Client: The target is an archaeal dinitrogenase iron-molybdenum cofactor biosynthesis domain-containing protein.

Target sequence: MTNKVGIPVNGSNVSGPGEGTEIHIFEVENTKYKLVESYENPAIKATSTRGIHMLKSVLSKNVNAIIVSEIGAPGVNFLKNKIKIYYANNMNENEAMEFYINSKLEEITVATHESPHHDGNTHKL

Starting nanobody, numbered sequentially: QVQLVESGGGLVQAGGSLRLSCAASGRTSSIAAMGWFRQAPGKEREFVAVVSQAGLLIDYAHSVKGRFTISRDNAKNTVYLQMNSLKPEDTAVYYCAVARYYNSRDYYDYWGQGTQVTVSS

Structure prediction before any mutation:
């Protein structure tokens, strides 16, 4: 059974949902992974709720999980009971994938930052 | 573009040891896999070993498992192959190779020029 993981990235670095310029979708088979899709993060063109636009896009790709460097409470709540969220602190996407495959990433069940609501969020990493 | 420079090859008696090095330069931040392949005269190039960026994914060809150890130093963008208990059948040109993703033994994006290892009986 293949497993799909979504990652928002800036270049090759894992970012938050509203901060990445691209979304990369990886397929995992045993100890291997491959990039199966790369697309522009819809959050770039969003005027509000930027992270939620990214999360909706990645759900449409039938991923089993996402890996992010940060995520606020609205994002965590949005994904609750839908897919798993993993935390990758200061990692590029390849590091994140090998940590994911080896079950070394922490699962997020509460927001990584105490942030206000991200409607109209203009902050980027 | 990534450039790869191997070193450490040479002539050694059976039972001896050698350590190969391969330094990567250029756009190295996207390298997920660094590995070694070898090609003996008249034979197809074959996989030897591979290590992932964080070192959590490692694989060896059956013929070298237990005798060879792959490692990498990310600060130097360098992969090493420690070859112990060398046998005449280990004689080959050893190639360093790197890949953007850790997805198989079969596809690597960039290759070095190779370094000769000769094991005398």
């Amino acid at each position: 059974m293949t497993n799909k993981v979504g990652i928002p990235v800036n270049g090759s670095n894992v970012s938050g949902p509203g901060e990445g310029t691209e979304i990369h979708i990886f397929e995992v088979e045993n100890t291997k992974y491959k990039l199966v899709e790369s697309y522009e993060n819809p959050a770039i063109k969003a005027t509000s709720t930027r992270g939620i636009h990214m999360l909706k896009s990645v759900l449409s790709k039938n991923v089993n999980a996402i890996i992010v460097s940060e995520i606020g409470a609205p994002g965590v709540n949005f994904l609750k009971n839908k897919i798993k969220i993993y935390y990758a602190n200061n990692m590029n996407e390849n590091e994140a994938m090998e940590f994911y495959i080896n079950s070394k990433l922490e699962e997020i069940t509460v927001a990584t930052h105490e942030s206000p609501h991200h409607d109209g969020n203009t902050h980027k990493l | 573009q990534v450039q790869l420079v191997e070193s450490g090859g040479g002539l050694v008696q059976a039972g001896g040891s050698l350590r190969l090095s391969c330094a990567a330069s250029g756009r190295t931040s996207s390298i997920a896999a660094m590995g070694w392949f070898r090609q003996a005269p008249g034979k197809e190039r074959e996989f030897v070993a591979v290590v992932s960026q964080a070192g959590l994914l490692i694989d060896y060809a059956h013929s070298v498992k237990g005798r060879f150890t792959i490692s990498r130093d990310n600060a130097k963008n360098t992969v090493y192959l420690q070859m112990n208990s060398l046998k005449p059948e280990d004689t080959a040109v050893y190639y360093c190779a790197v890949a953007r993703y850790y997805n198989s033994r079969d596809y690597y994006d960039y290759w070095g020029q190779g370094t000769q290892v000769t094991v005398s009986s």

Consultant: The structures are computed rather than measured, as is every verdict on whether a change strengthens, weakens or preserves binding.

Client: What happens with Ala32→Lys in the nanobody's CDR1 together with Tyr101→Met in CDR3?

Consultant: That design ranks worse. Ala32 originally rests against the target's Asn94, while Tyr101 lies against its Phe26, Tyr33, Leu35 and Asn94. With both changed, no reliable binding arrangement emerges. Lysine may crowd a small space, or methionine may poorly replace a flat ring on that largely nonpolar patch, but the effects cannot be separated.

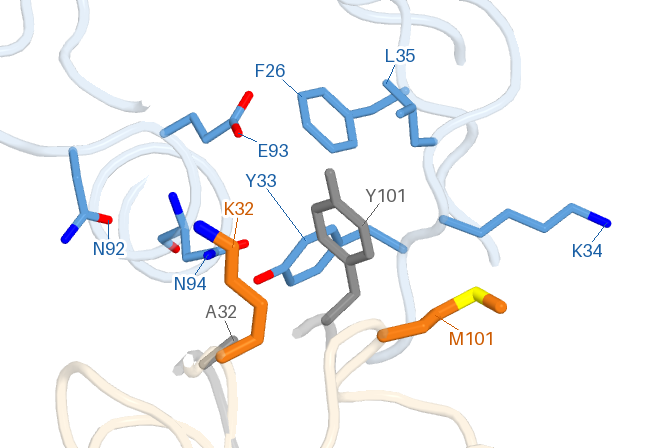
Ala32→Lys and Tyr101→Met overlaid on the earlier pose near Phe26, Tyr33, Leu35 and Asn94, with old side chains gray, new ones orange and target residues blue. Dashes in these pictures mark polar contacts in a single prediction; the description keeps to bonds found in a majority of the models.

Client: And Leu57→Gln, in CDR2?

Consultant: It is expected to hurt. Leu57 leans on the target's Glu98, whereas the glutamine design has no dependable placement. A polar amide may be a poor partner for the nonpolar stem of that glutamate.

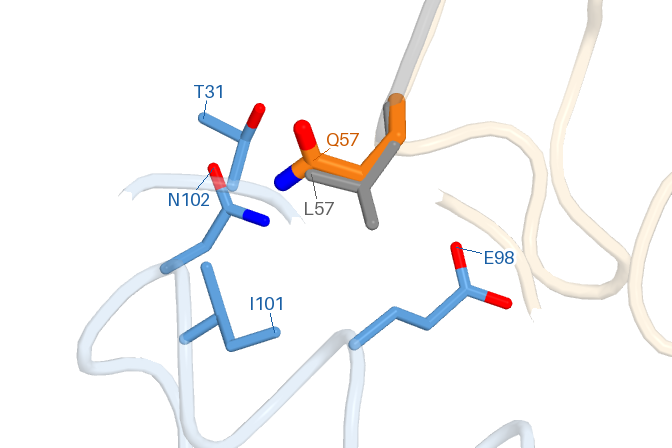
Leu57→Gln overlaid near the target's Glu98, Ile101 and Asn102.

Client: How does Ala54→Asp fare in the same loop?

Consultant: It ranks worse. Ala54 touches the target's Phe99 and hydrogen-bonds through its backbone to Glu98. With aspartate the docking becomes uncertain, plausibly because a negative charge lands near the target's acidic Glu95 and Glu98.

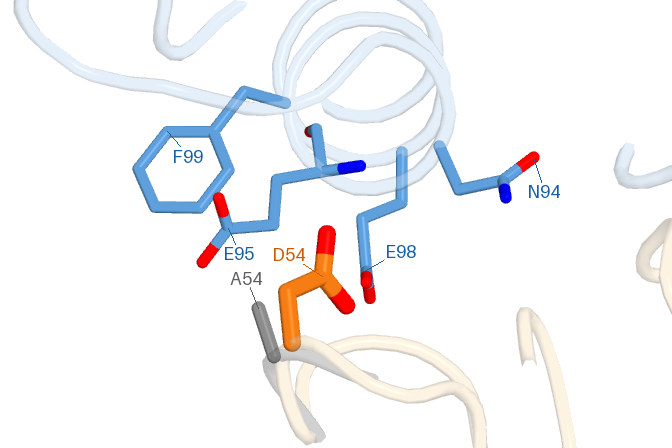
Ala54→Asp overlaid near the target's Glu95, Glu98 and Phe99.

Client: What about Leu56→Asp?

Consultant: This is expected to hurt binding. Leu56, also in CDR2, nestles against the target's Glu98, Phe99 and Lys104, and its backbone bonds to Glu98. The variant finds no convincing fit. Aspartate could in principle pair with Lys104, but losing leucine's nonpolar reach and adding charge beside Glu98 probably matter more.

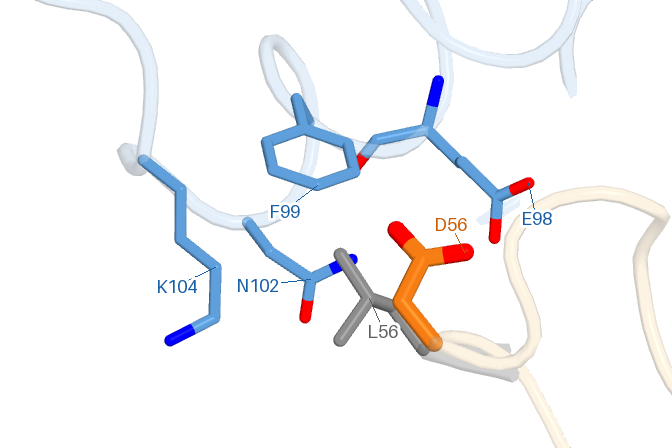
Leu56→Asp overlaid near the target's Glu98, Phe99 and Lys104.

Client: Suppose we make Leu57→Phe?

Consultant: The design ranks worse than the baseline. Leucine's contact with the target's Glu98 gives way to an unresolved complex. Since neither glutamine nor a nonpolar ring suits this position, leucine's shape seems to matter as well as its greasiness.

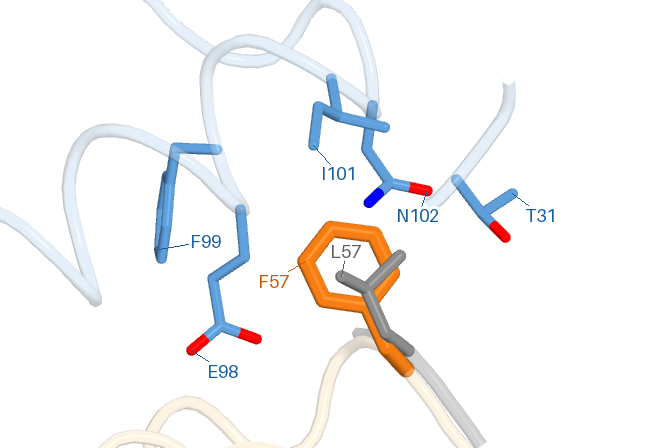
Leu57→Phe overlaid near the target's Glu98, Phe99 and Ile101.

Client: What does Ser52→Arg do in CDR2?

Consultant: It is expected to hurt. Ser52 sits against the target's Glu98 and hydrogen-bonds to it, while the arginine design cannot be placed with confidence. Opposite charges attract, but a long side chain probably lacks room where a small hydroxyl already reaches its partner.

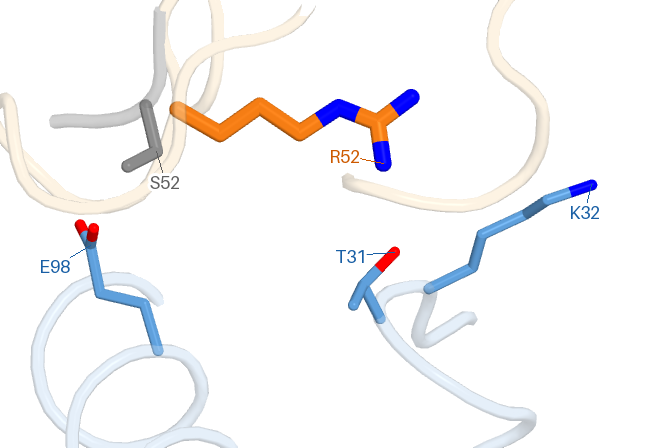
Ser52→Arg overlaid near the target's Thr31, Lys32 and Glu98.

Client: And Arg100→Val, in CDR3?

Consultant: Valine ranks worse, so the starting design remains the baseline. Arg100 hydrogen-bonds to the target's Asn94 through its backbone, and the variant has no trustworthy pose. Valine keeps those backbone atoms, so the contacts offer no explanation, though its branching close to the backbone might strain the loop.

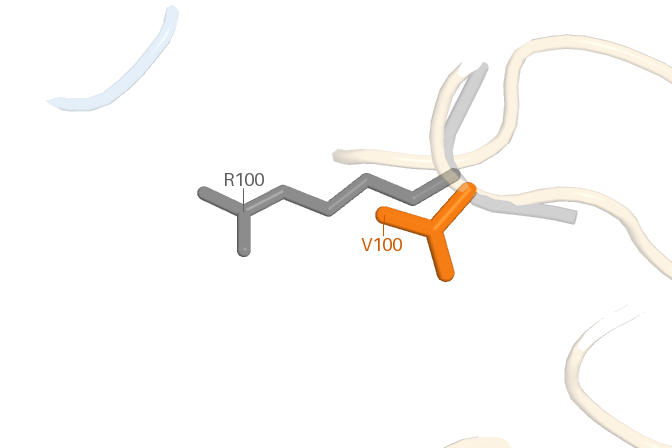
Arg100→Val, with no target residue close enough to draw.

Client: What about Arg100→His?

Consultant: Histidine ranks better, and this design becomes the baseline. The backbone bond to the target's Asn94 persists, and the new side chain adds no contact. Any benefit is presumably indirect, perhaps through the shape of CDR3.

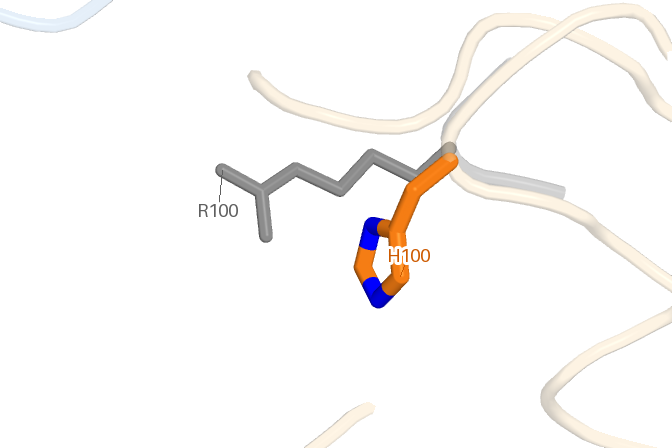
Arg100→His, with no target residue within drawing range.

Client: How do Leu56→Val and, in CDR3, Asp106→His do together?

Consultant: The pair ranks far worse. In the baseline, Leu56 covers the target's Glu98, Phe99 and Lys104, and Asp106 forms a salt bridge with its Lys32. The variant does not settle into a credible complex. Valine has less reach and histidine lacks the negative charge, so either could be responsible.

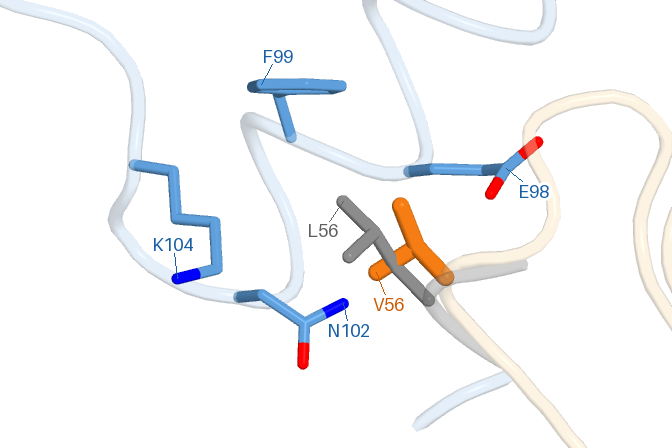
Leu56→Val overlaid near the target's Glu98, Phe99 and Lys104.

Client: What is the outlook for Tyr101→His?

Consultant: It is expected to hurt a great deal. Tyr101 lies on the target's Phe26, Tyr33 and Leu35, and with histidine the binding mode is unclear. A smaller, more polar ring probably covers these strand residues less well.

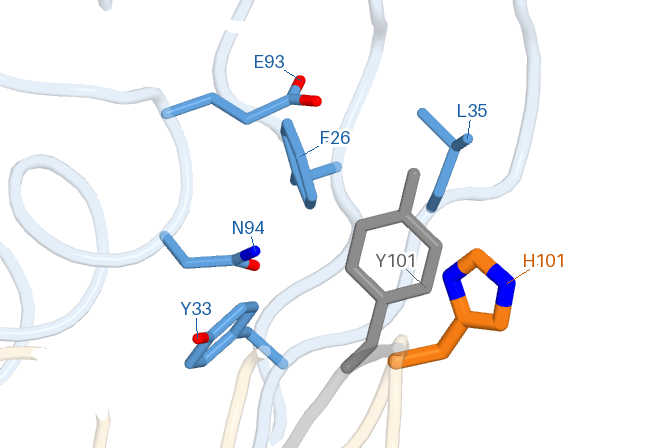
Tyr101→His beside the target's Phe26, Tyr33 and Leu35.

Client: And Ser52→Lys?

Consultant: That ranks far worse. Serine's hydrogen bond and close fit to the target's Glu98 are replaced by no well-defined arrangement. As with arginine, length seems to outweigh any gain from positive charge.

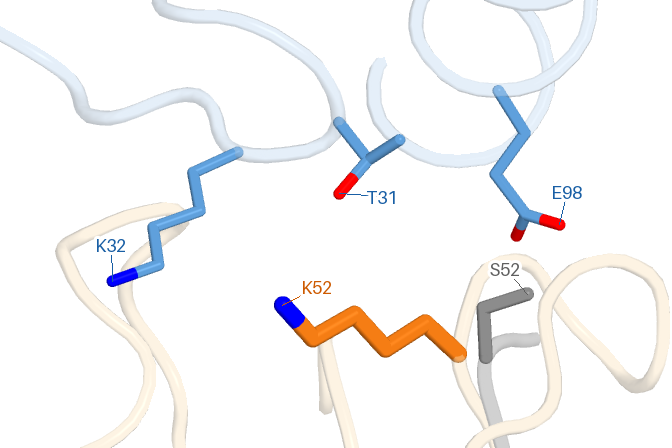
Ser52→Lys overlaid near the target's Thr31, Lys32 and Glu98.

Client: What does Asp106→Ser do by itself?

Consultant: This change is expected to hurt badly. Serine cannot reproduce aspartate's salt bridge to the target's Lys32, and the docking turns unreliable. That suggests the charge pair matters in this baseline, although aspartate may also support its own loop.

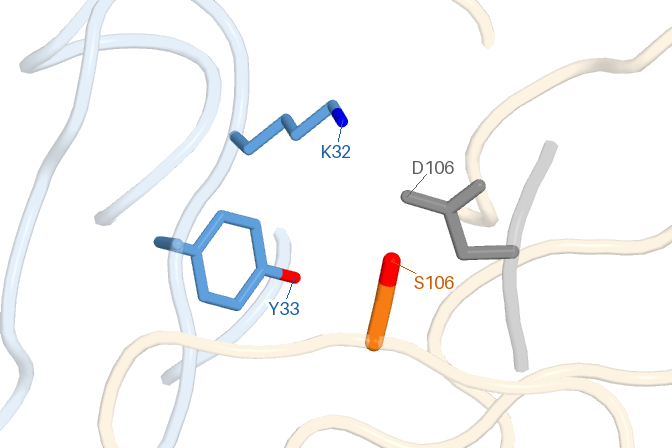
Asp106→Ser overlaid near the target's Lys32 and Tyr33.

Client: How does Ser52→Arg fare now that His100 is present?

Consultant: It ranks far worse than this baseline. Serine's bond to the target's Glu98 is again given up, with no convincing pose in return. The CDR3 change apparently does nothing to make room here.

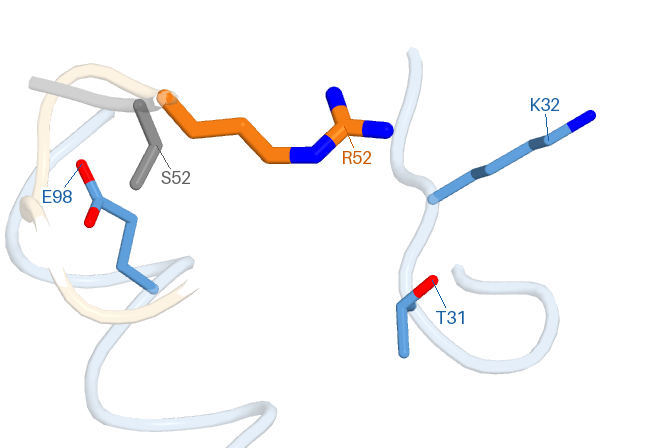
Ser52→Arg overlaid beside the target's Thr31, Lys32 and Glu98.

Client: What about its CDR2 neighbour, with Gln53→Arg?

Consultant: This is expected to help, and it is carried forward. Gln53 hydrogen-bonds to the target's Asn92 and touches Glu95. Arginine gives up that bond but stretches along Asn92, Asn94 and Glu95, keeping the backbone bond to Glu98. A long, positive side chain plausibly suits this acidic helix where there is space for it.

Elsewhere, the binder's Ser29 gains a backbone bond to Asn92, Ala54 reaches Glu95 and Tyr101 reaches Lys34, while His100 loses its bond to Asn94.

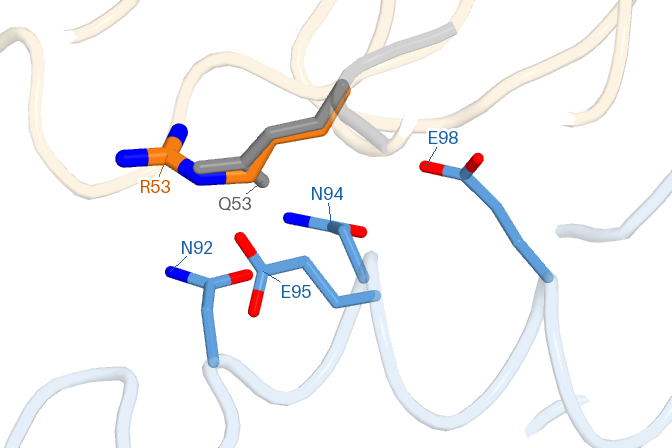
Gln53→Arg beside the target's Asn92, Asn94, Glu95 and Glu98.

Client: And Ala33→Ser in CDR1 with Tyr108→Phe in CDR3?

Consultant: Together they rank better, giving a new baseline. Neither position steadily touches the target before or after, so the gain may come from repositioned loops, and neither change can be credited alone.

The binder's Ser29 gains a hydrogen bond to the target's Ser12, Ser30 gains a backbone bond to Asn94, and Ala54 closes against Glu98. Meanwhile Leu57 leaves Glu98, and Tyr101 leaves Tyr33 and Lys34.

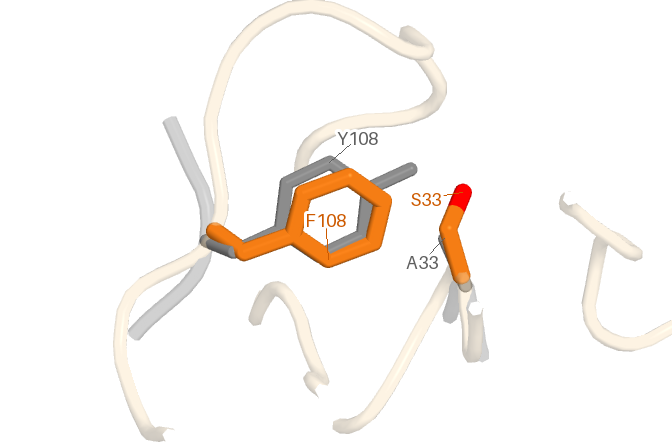
Ala33→Ser and Tyr108→Phe, with no target residue near enough to show.

Client: What happens with Leu56→Pro?

Consultant: Proline ranks far worse. Leu56 supplies a backbone bond to the target's Glu98 and side-chain contact with Glu98, Phe99 and Lys104, whereas the variant has no secure placement. Proline lacks a backbone NH, restricts the loop and is shorter, all of which probably count against it.

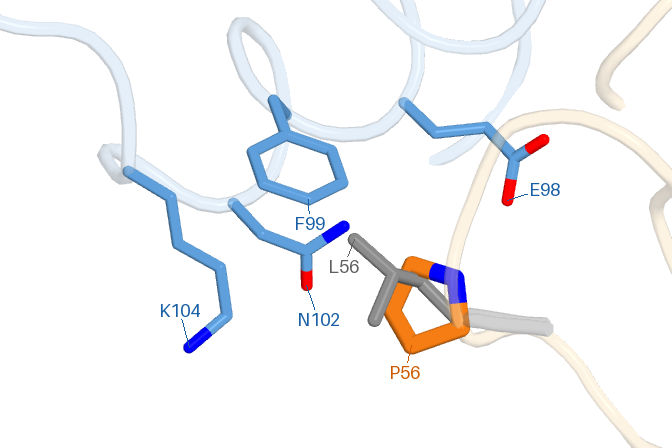
Leu56→Pro overlaid near the target's Glu98, Phe99 and Lys104.

Client: How about His100→Leu?

Consultant: It is expected to help, so Leu100 joins the baseline. Neither residue makes lasting contact with the target here, which points to an indirect effect. The binder's Arg53 gains a salt bridge to the target's Glu95, while Gly55 loses a backbone bond to Glu98, and Ser104 and Asp106 both part from Lys32. The Asp106 salt bridge therefore seems dispensable in this setting.

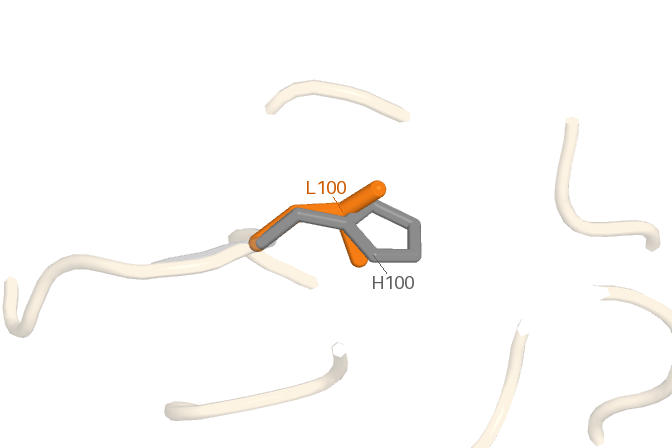
His100→Leu, with no target residue close enough to appear.

Client: And Asn103→Gln, in CDR3?

Consultant: The design ranks far worse. Asn103 hydrogen-bonds to the backbone of the target's Thr31 and Tyr33, fits against Lys32 and Tyr33, and pairs its own backbone with that of Tyr33. Glutamine only grazes Lys32, probably because its extra carbon carries the amide out of position.

The binder's Tyr102 takes over the backbone pairing with Tyr33, but Tyr101 loses the target's His24, and Arg53 loses both its Asn94 contact and its Glu95 salt bridge.

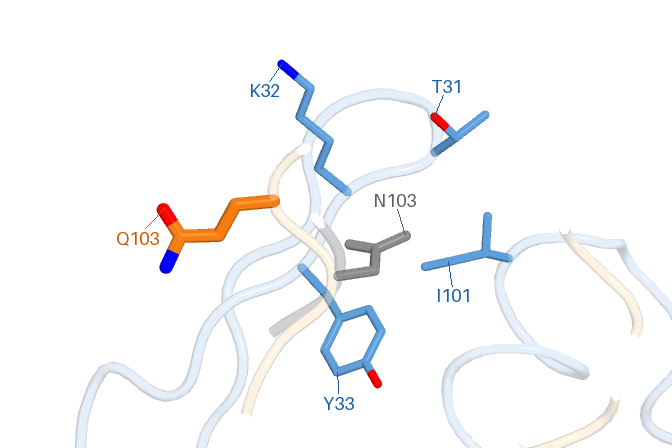
Asn103→Gln beside the target's Thr31, Lys32 and Tyr33.

Client: Which design is best overall?

Consultant: The one carrying Ala33→Ser, Gln53→Arg, Arg100→Leu and Tyr108→Phe. It ranks far better than the start, and its interface is predicted with confidence.

Its sequence is: QVQLVESGGGLVQAGGSLRLSCAASGRTSSIASMGWFRQAPGKEREFVAVVSRAGLLIDYAHSVKGRFTISRDNAKNTVYLQMNSLKPEDTAVYYCAVALYYNSRDYFDYWGQGTQVTVSS

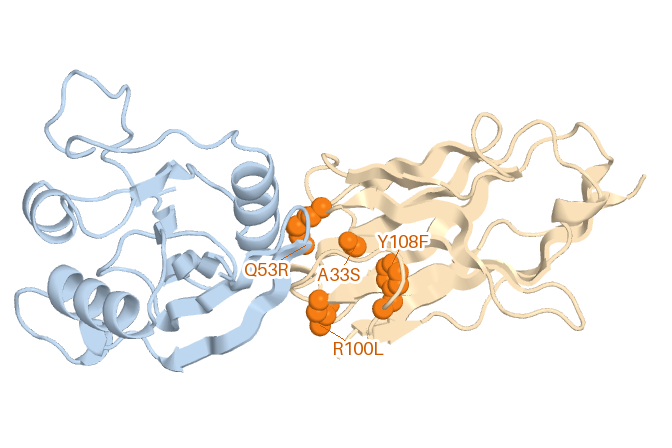
The final complex, with the target pale blue, the binder pale orange and side chains that differ from the start as orange spheres.

Client: So what does this target want from a binder?

Consultant: The predictions favor gripping its acidic helix with CDR2 and its neighbouring strands with CDR3, while CDR1 bonds to the target's Ser12, Asn92 and Asn94.

On the helix, they favor a small hydroxyl at binder position 52 for Glu98, a long positive side chain at 53 for Glu95, alanine at 54, and leucine at 56 against Phe99 and Lys104. On the strands, they favor a large aromatic ring at 101 over Phe26 and Leu35, and asparagine's short amide at 103 for the backbone of Thr31 and Tyr33. Leucine at 57 and 100 and aspartate at 106 are also preferred, though none steadily touches the target in the final model.

The predictions argue against long basic residues at 52, aspartate at 54 or 56, proline at 56, glutamine or phenylalanine at 57, valine at 100, histidine at 101, glutamine at 103 and serine at 106. Here, matching charge appears useful only where the side chain also fits.